The binder covers a largely hydrophobic surface on the DUF3850 domain-containing protein from Listeria booriae. At one side lies the target's N-terminal helix, with exposed methionine, phenylalanine and leucine side chains. Beside it, a group of strands presents aromatic and aliphatic residues, bordered by loops and the C-terminal tail. The binder is a 75-residue minibinder with four helices.

Target sequence: MNLLERERQMMTYFLKNQTPLEITYRYFPTSSSSYKERQRMKCNDSIGAANFHMLKIAPEHFADIVHHNKRFETRINDRHFKLWDYLLLQEWENGKFTSNFLLVQINFISSAMQRENHVCMGFTFVN

Starting binder sequence: MWKEEVKELLKELPPERRKKLEKVVDKVAEKAEERKGYGKEGLEDLAKEAVKELDNPKDPEQIAFAAFLVIVILP

Modelled complex:
Amino acid sequence: MNLLERERQMMTYFLKNQTPLEITYRYFPTSSSSYKERQRMKCNDSIGAANFHMLKIAPEHFADIVHHNKRFETRINDRHFKLWDYLLLQEWENGKFTSNFLLVQINFISSAMQRENHVCMGFTFVN
Amino acid sequence: MWKEEVKELLKELPPERRKKLEKVVDKVAEKAEERKGYGKEGLEDLAKEAVKELDNPKDPEQIAFAAFLVIVILP
């Protein structure tokens, strides 16, 4: 068995909070003694572990990212969004998920000129 | 191997949900093996390829779990 203890904790948290759109979990930093840990941490090696967030996205905003070079999202920061966190953006239309989604990583985050408890998150595609 | 340990954690789920998520584990593992450890490039495509072969590729839980496995779990 070769999952790290924190990976087991993250899995347990994910499964308990099973709606894909309300799951936020924290990938906690550990010593980077294993090859696997070092590879996982290289996108967040100065801040600690990257978190994984699942967010609903309206079709209009999904299309903006896909077709119109939009590379940001403005959200209430109820998830403790951080630099290098991953976002799974699942398209949601009229109370239902479509089959469309995007995997992105936060590469800029700011509360400047935002409403209280809101952040603007810039991102790049996970590829 | 990571997939056996993941499946062990899934055993505490109701049988229908467990079976569904175990299929996701198997497909992600299969697609990851086909890519043979070329780093983390193409992770979105890996998740999409795995989901496409599932019985219900529009299921948001299977999609989210595939993405979770790809981003968090895969070595």
């Amino acid at each position: 068995m070769n999952l790290l203890e924190r990976e087991r904790q993250m899995m347990t948290y994910f499964l308990k909070n099973q709606t894909p759109l309300e799951i936020t979990y924290r990938y906690f930093p550990t010593s980077s003694s294993s090859y696997k840990e070092r590879q996982r941490m290289k996108c967040n090696d100065s801040i600690g572990a990257a978190n994984f967030h699942m967010l609903k996205i309206a079709p209009e905003h999904f299309a903006d990212i896909v077709h119109h070079n939009k590379r940001f999202e403005t959200r209430i920061n109820d998830r403790h969004f951080k630099l290098w966190d991953y976002l799974l953006l699942q398209e949601w239309e009229n109370g239902k998920f479509t089959s469309n989604f995007l995997l992105v990583q936060i590469n800029f985050i700011s509360s400047a000129m935002q409403r209280e408890n809101h952040v603007c998150m810039g991102f790049t595609f996970v590829n | 191997m990571w997939k056996e340990e993941v499946k062990e954690l899934l055993k505490e789920l109701p049988p229908e949900r467990r079976k569904k998520l175990e299929k996701v584990v198997d497909k992600v593992a299969e697609k990851a093996e086909e890519r043979k450890g070329y780093g983390k490039e193409g992770l979105e495509d890996l998740a999409k390829e795995a989901v496409k072969e599932l019985d219900n590729p529009k299921d948001p839980e299977q999609i989210a779990f595939a993405a979770f496995l790809v981003i968090v779990i895969l070595p």

All structures and binding outcomes here are computed predictions, and none comes from an experiment.

In the starting model, the binder's first helix lies against L3, R8, M11 and L15 of the target. Its third helix crosses the target strand carrying F101, L102 and L103, and its fourth spans the target's helix and sheet. Each variant makes one edit to the current lead, which at first is the starting design.

## Variant 1: E5D

E5D, in the binder's first helix, leaves predicted affinity about the same. The glutamate rests against the target's L3, hydrogen bonds to its backbone and forms a salt bridge with the target's R8. Aspartate keeps the charge and both interactions with L3, but it is one methylene shorter and the salt bridge disappears. Elsewhere, binder V72 loses contact with target Y25. The salt bridge appears to contribute little, as is common for ion pairs exposed to water. The edit is not kept.

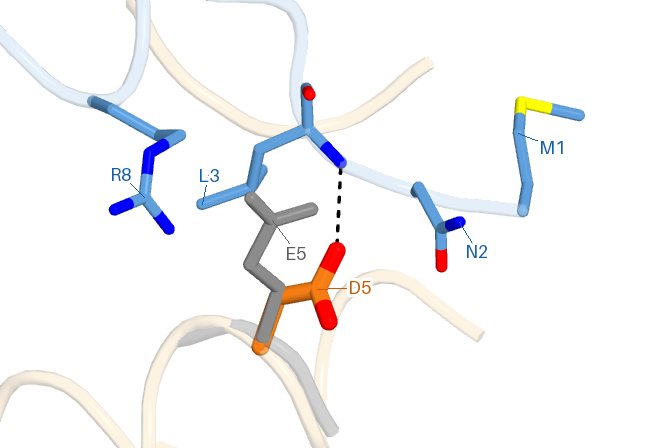
E5D near target M1, N2, L3 and R8, with the old side chain in gray, the new one in orange and target residues in blue. Here and below, any dashes link polar atoms that lie close in one sampled model; the text goes by what most predictions agree on, which may be fewer bonds.

## Variant 2: A32E

With A32E, the design is expected to bind about as well as before. The position is in the binder's second helix, and neither alanine nor glutamate makes a consistent contact with the target. Both residues suit a helix, and the added charge has no partner across the interface, so a neutral result is unsurprising. The current lead stays as it is.

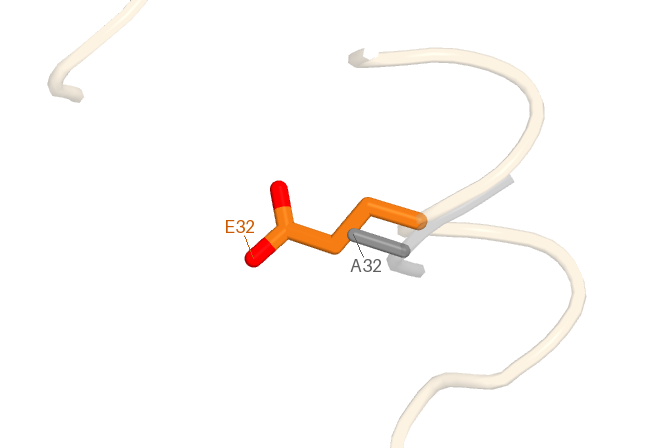
A32E, with no target residue near enough to be drawn.

## Variant 3: E61D

E61D, early in the binder's fourth helix, makes no real difference to predicted affinity. The glutamate only grazes the target's P20, and the shorter aspartate has no lasting contact at all. The binder's neighbouring P60 loses its backbone hydrogen bond to target Q90, and binder V72 again leaves target Y25, while binder L43 picks up target N127. These shifts seem either minor or mutually offsetting, and E61 is retained.

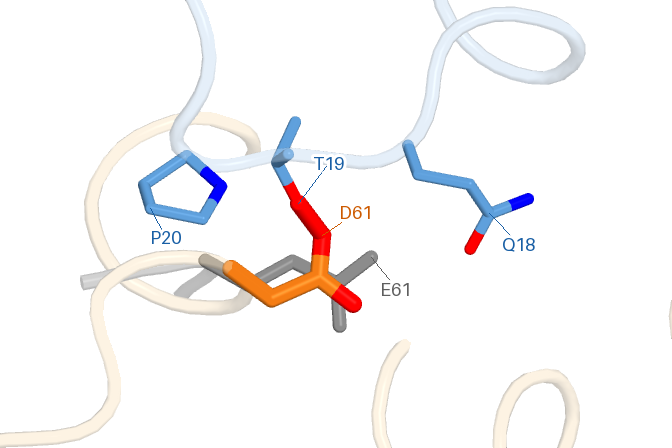
E61D beside target Q18, T19 and P20.

## Variant 4: I63V

Predicted affinity holds steady with I63V. This isoleucine in the binder's fourth helix lies against Q90 and F101 on the target's sheet. Valine, smaller by one carbon, gives up Q90 but still meets the F101 ring. A branched hydrophobic side chain that reaches the aromatic residue is apparently enough here. With nothing gained, the current lead keeps its isoleucine.

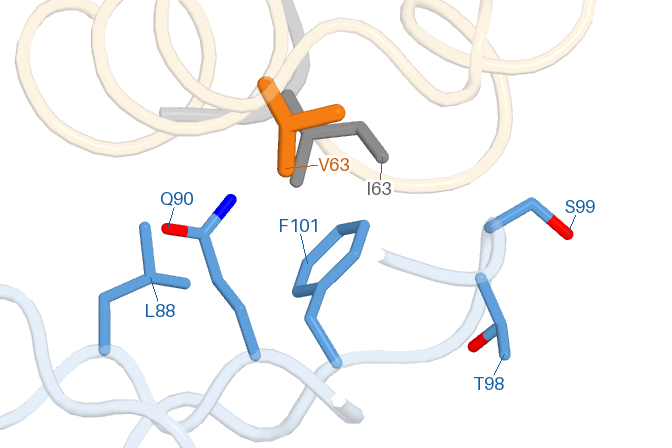
I63V among target L88, Q90, T98, S99 and F101.

## Variant 5: K48I

The K48I variant is expected to be a weaker binder. In the current lead, this lysine in the third helix lies against the target's F101, a contact that its long aliphatic stem is well able to make. With isoleucine, the model cannot place the binder reliably, so there are no new contacts to compare. Perhaps a stiff side chain branched near the backbone cannot follow the ring as lysine does, but that is conjecture. The edit is dropped.

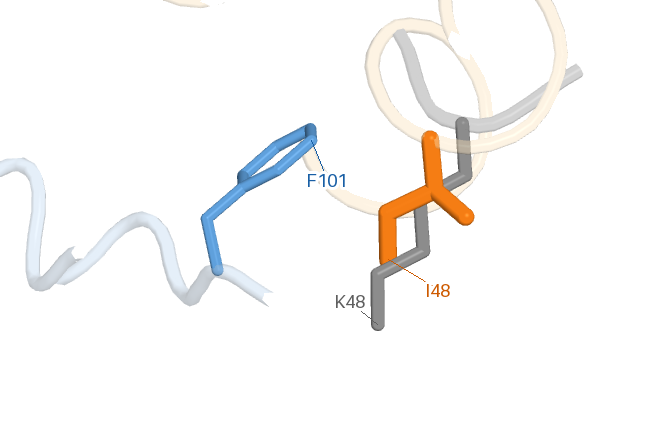
K48I next to target F101.

## Variant 6: A47Y

A47Y, one residue earlier in the same helix, lowers predicted affinity. The binder's alanine sits directly against the target's F101. The tyrosine variant has no trustworthy docked arrangement, which leaves the cause uncertain. The simplest reading is steric: where a methyl group already touches the target, a phenol ring may prevent the helix from settling onto the sheet. Alanine stays.

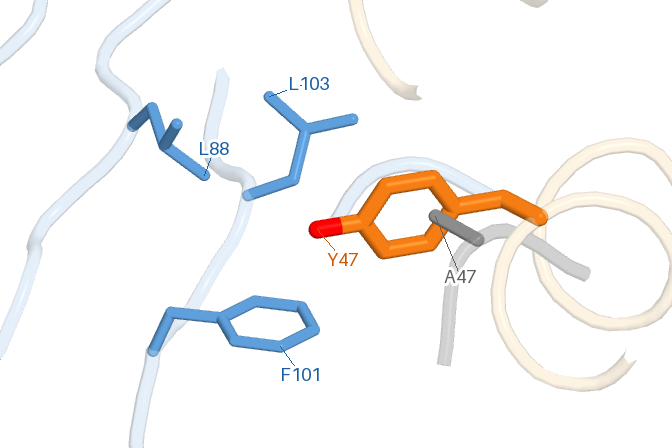
A47Y facing target L88, F101 and L103.

## Variant 7: V6I

V6I yields a design with much the same predicted affinity. Valine in the binder's first helix touches the target's M11, and isoleucine keeps that contact while extending to the target's L3. Further off, binder L43 loses target V126 and binder V72 loses target Y25. The extra carbon suits these greasy neighbours but brings no net benefit, so it is not carried forward.

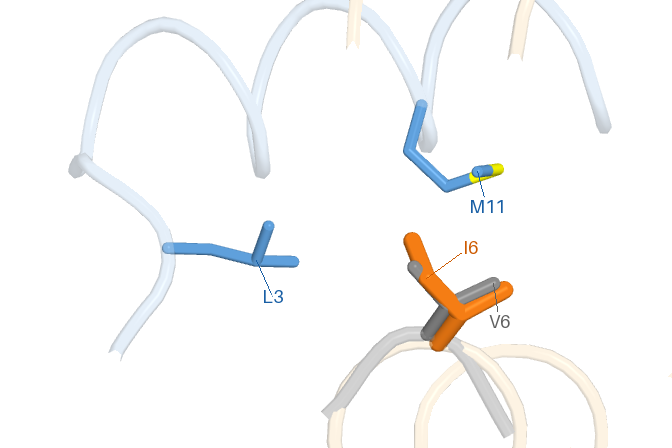
V6I with target L3 and M11.

## Variant 8: E44Q

With E44Q, predicted affinity is much higher. The glutamate, near the start of the binder's third helix, lies against the target's L102 and L103 without hydrogen bonding to them. Glutamine stays against L103 and forms hydrogen bonds to the backbone of target L103 and V126. The binder's G42 and L43 also gain backbone-to-backbone hydrogen bonds with N127, the target's last residue.

The two side chains are nearly the same shape, which points to chemistry as the cause. A carboxylate can only accept hydrogen bonds and is costly to remove from water. An amide is neutral and can both donate and accept, making it a good partner for exposed backbone. It plausibly also holds the target's tail where the binder's main chain can pair with it. Some nonpolar contacts go (binder L43, I71 and V72 with target V126, F52 and Y25, respectively), but the gains evidently outweigh them. This variant becomes the current lead.

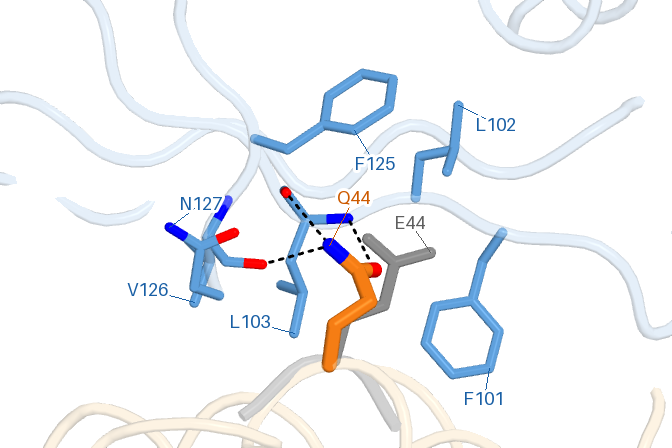
E44Q between target F101 to L103 and target F125 to N127.

## Variant 9: I71A

I71A is expected to make a far weaker binder than the current lead. The isoleucine, late in the binder's fourth helix, nestles against the target's Y86, L103 and V126. Alanine still touches Y86 and L103, and its backbone gains a hydrogen bond to Y86, but it no longer reaches V126. Binder K58, I63 and A67 also lose target T98, L88 and F52, respectively, while binder L10 gains target M11. Removing three carbons probably leaves this hydrophobic patch underfilled and loosens the seating of the helix, which the new hydrogen bond does not repay. The edit is discarded.

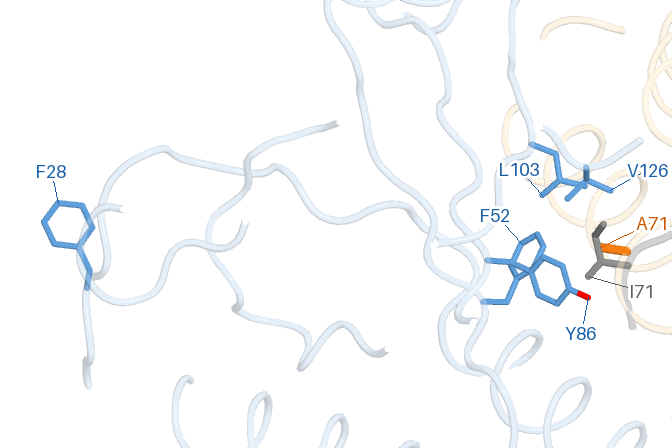
I71A surrounded by target F28, F52, Y86, L103 and V126.

## Variant 10: Q44I

Predicted affinity falls sharply with Q44I. The binder's glutamine hydrogen bonds to the backbone of target L103 and V126, which an isoleucine side chain cannot do. No dependable complex emerges for this variant, so its contacts are unknown. Isoleucine is uncharged too, which suggests that removing the original glutamate's charge is not sufficient and that the amide itself matters. The current lead keeps Q44.

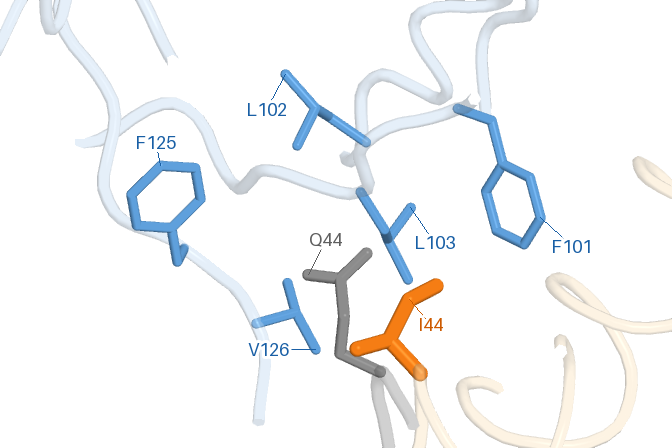
Q44I near target F101, L102, L103, F125 and V126.

## Variant 11: L69I

The L69I variant is expected to be a stronger binder. The leucine, in the binder's fourth helix, only brushes the target's M11, and the isoleucine makes no persistent contact with the target. Nearby, binder I71 regains target F52 and lets go of V126, while binder P75 loses target M1. These contacts do not readily explain the gain. A change in the binder's internal packing could adjust how the helix sits, though that is only an inference. The edit is kept, and the current lead now carries E44Q/L69I.

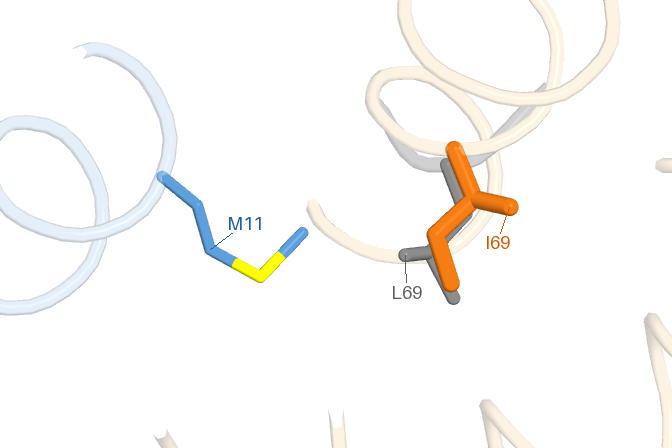
L69I beside target M11.

## Variant 12: I63A

I63A gives lower predicted affinity. In the current lead, the binder's I63 meets target L88, Q90 and F101. Alanine keeps F101 and picks up F97 but loses L88 and Q90. Binder K58, A67 and I73 lose target S99, L103 and M11, respectively, although binder Q44 gains target L102 and binder P60 gains target W92. Valine was tolerated here in the starting design, so touching F101 is not the whole story: the site seems to need more hydrophobic volume than a methyl group offers. The edit is set aside.

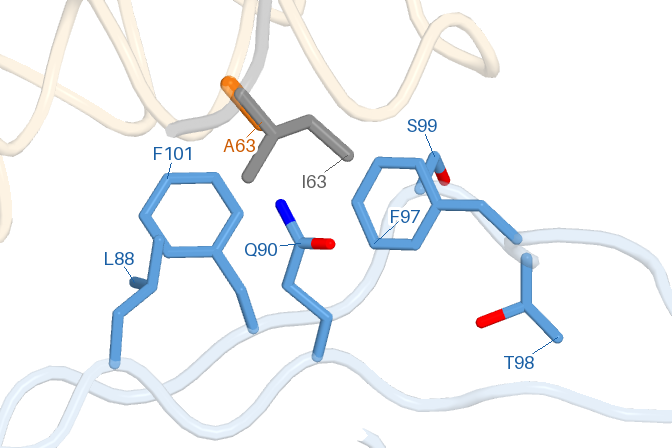
I63A among target L88, Q90, F97, T98, S99 and F101.

## Variant 13: Q44Y

With Q44Y, the design is expected to bind far more weakly. Tyrosine lies along the target's F101, L102 and L103 and hydrogen bonds to the backbone of F101, but glutamine's bonds to L103 and V126 are gone. Binder V51, K58 and I63 lose target F101, T98 and L88, respectively, while I63 gains target S99 and binder L10 gains target M11. A broader footprint and a hydrogen bond in another place do not compensate. Taken with glutamate and isoleucine, this suggests that the site needs an amide positioned to bridge the target's strand and tail. Q44 remains.

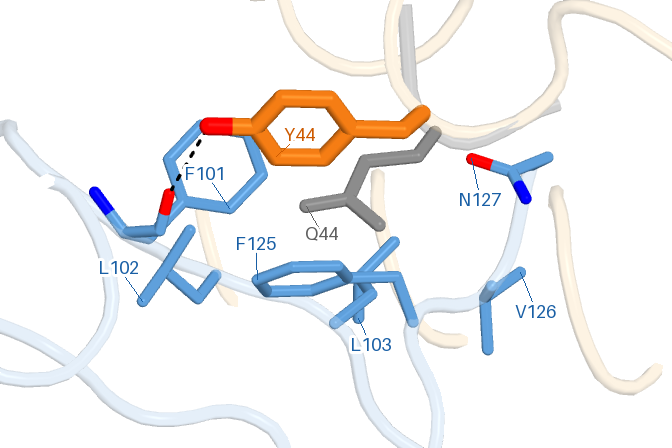
Q44Y alongside target F101 to L103 and F125 to N127.

## Variant 14: K58Q

K58Q leaves predicted affinity essentially unchanged. The residue sits in the loop before the binder's fourth helix, and lysine and glutamine both rest against the target's T98 and S99. Neither target residue is charged, so the lysine's positive charge is probably dispensable and another long polar side chain serves equally well. The current lead is unaltered.

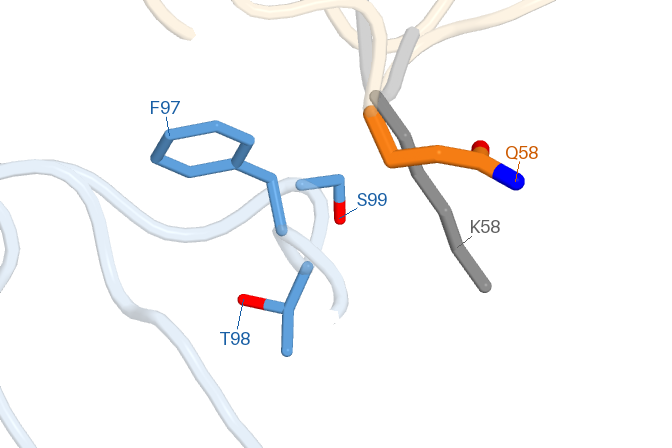
K58Q near target F97, T98 and S99.

## Variant 15: F68L

The F68L variant is expected to bind about as strongly as the current lead. Phenylalanine in the binder's fourth helix contacts M10, M11 and F14 on the target's helix. Leucine keeps M11 and F14 and trades M10 for F52 on the sheet, while binder V6 loses target M11. The position appears to accept a sizeable hydrophobic side chain whether or not it is aromatic. The edit is not adopted.

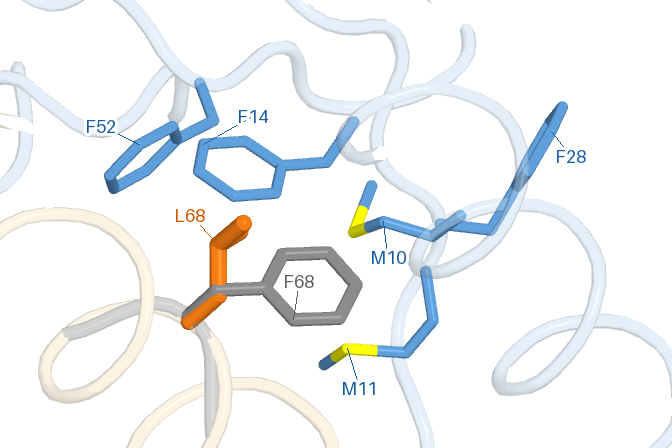
F68L among target M10, M11, F14, F28 and F52.

## Variant 16: V72F

V72F produces no appreciable change in predicted affinity. Valine, near the end of the binder's fourth helix, touches the target's M10. Phenylalanine keeps that contact and reaches target F52 and Y86, and binder K48 gains a hydrogen bond to the backbone of target F101. There is evidently room for a ring, but the contacts do not explain why it earns nothing. Valine is retained.

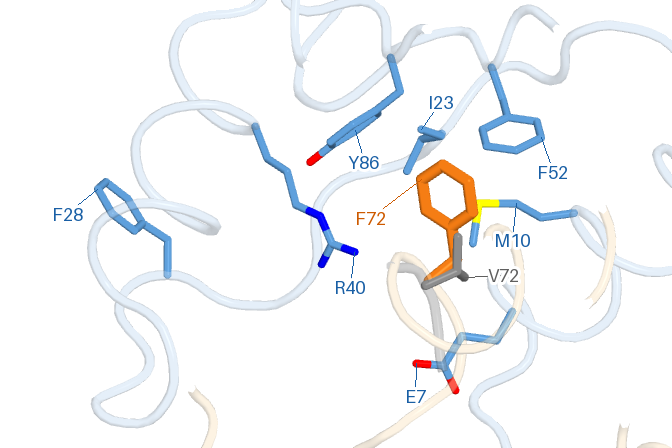
V72F near target E7, M10, I23, F28, R40, F52 and Y86.

## The final design

The best design carries E44Q/L69I. Its predicted affinity is much higher than that of the starting design, and its interface is modelled with confidence.

Final binder sequence: MWKEEVKELLKELPPERRKKLEKVVDKVAEKAEERKGYGKEGLQDLAKEAVKELDNPKDPEQIAFAAFIVIVILP

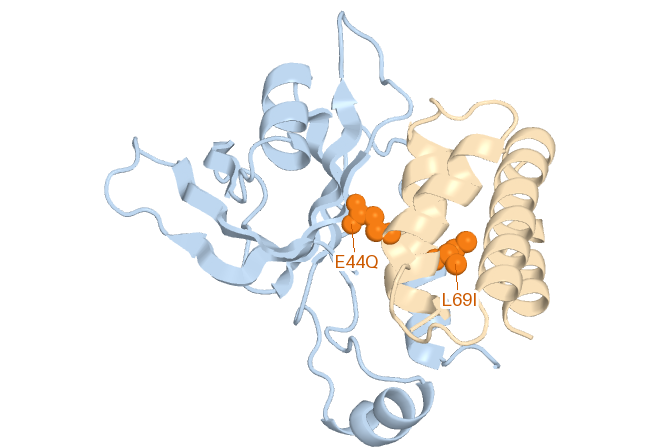
The final complex, with the target in pale blue, the binder in pale orange and the side chains of E44Q/L69I as orange spheres.

## What this target wants

The predictions favor a hydrophobic interface with a precise polar anchor at its edge. That anchor is glutamine at binder position 44, bonded to the backbone of target L103 and V126, with the main chain of binder G42 and L43 pairing with target N127. Glutamate, isoleucine and tyrosine all do much worse there.

The fourth helix supplies much of the nonpolar surface. The models favor a bulky aliphatic residue at binder position 71, against target F52, Y86 and L103, and isoleucine or valine at 63, against target F101. Alanine is best avoided at both. Phenylalanine or leucine serves at 68, over target M11 and F14, and isoleucine is preferred to leucine at 69, probably for an indirect reason.

Where the third helix crosses target F101, the predictions favor keeping the small A47 and the flexible K48 over tyrosine and isoleucine, respectively. Binder positions 5, 6, 32, 58, 61 and 72 tolerate the edits tried without benefiting, and added contacts alone are no guarantee of higher predicted affinity.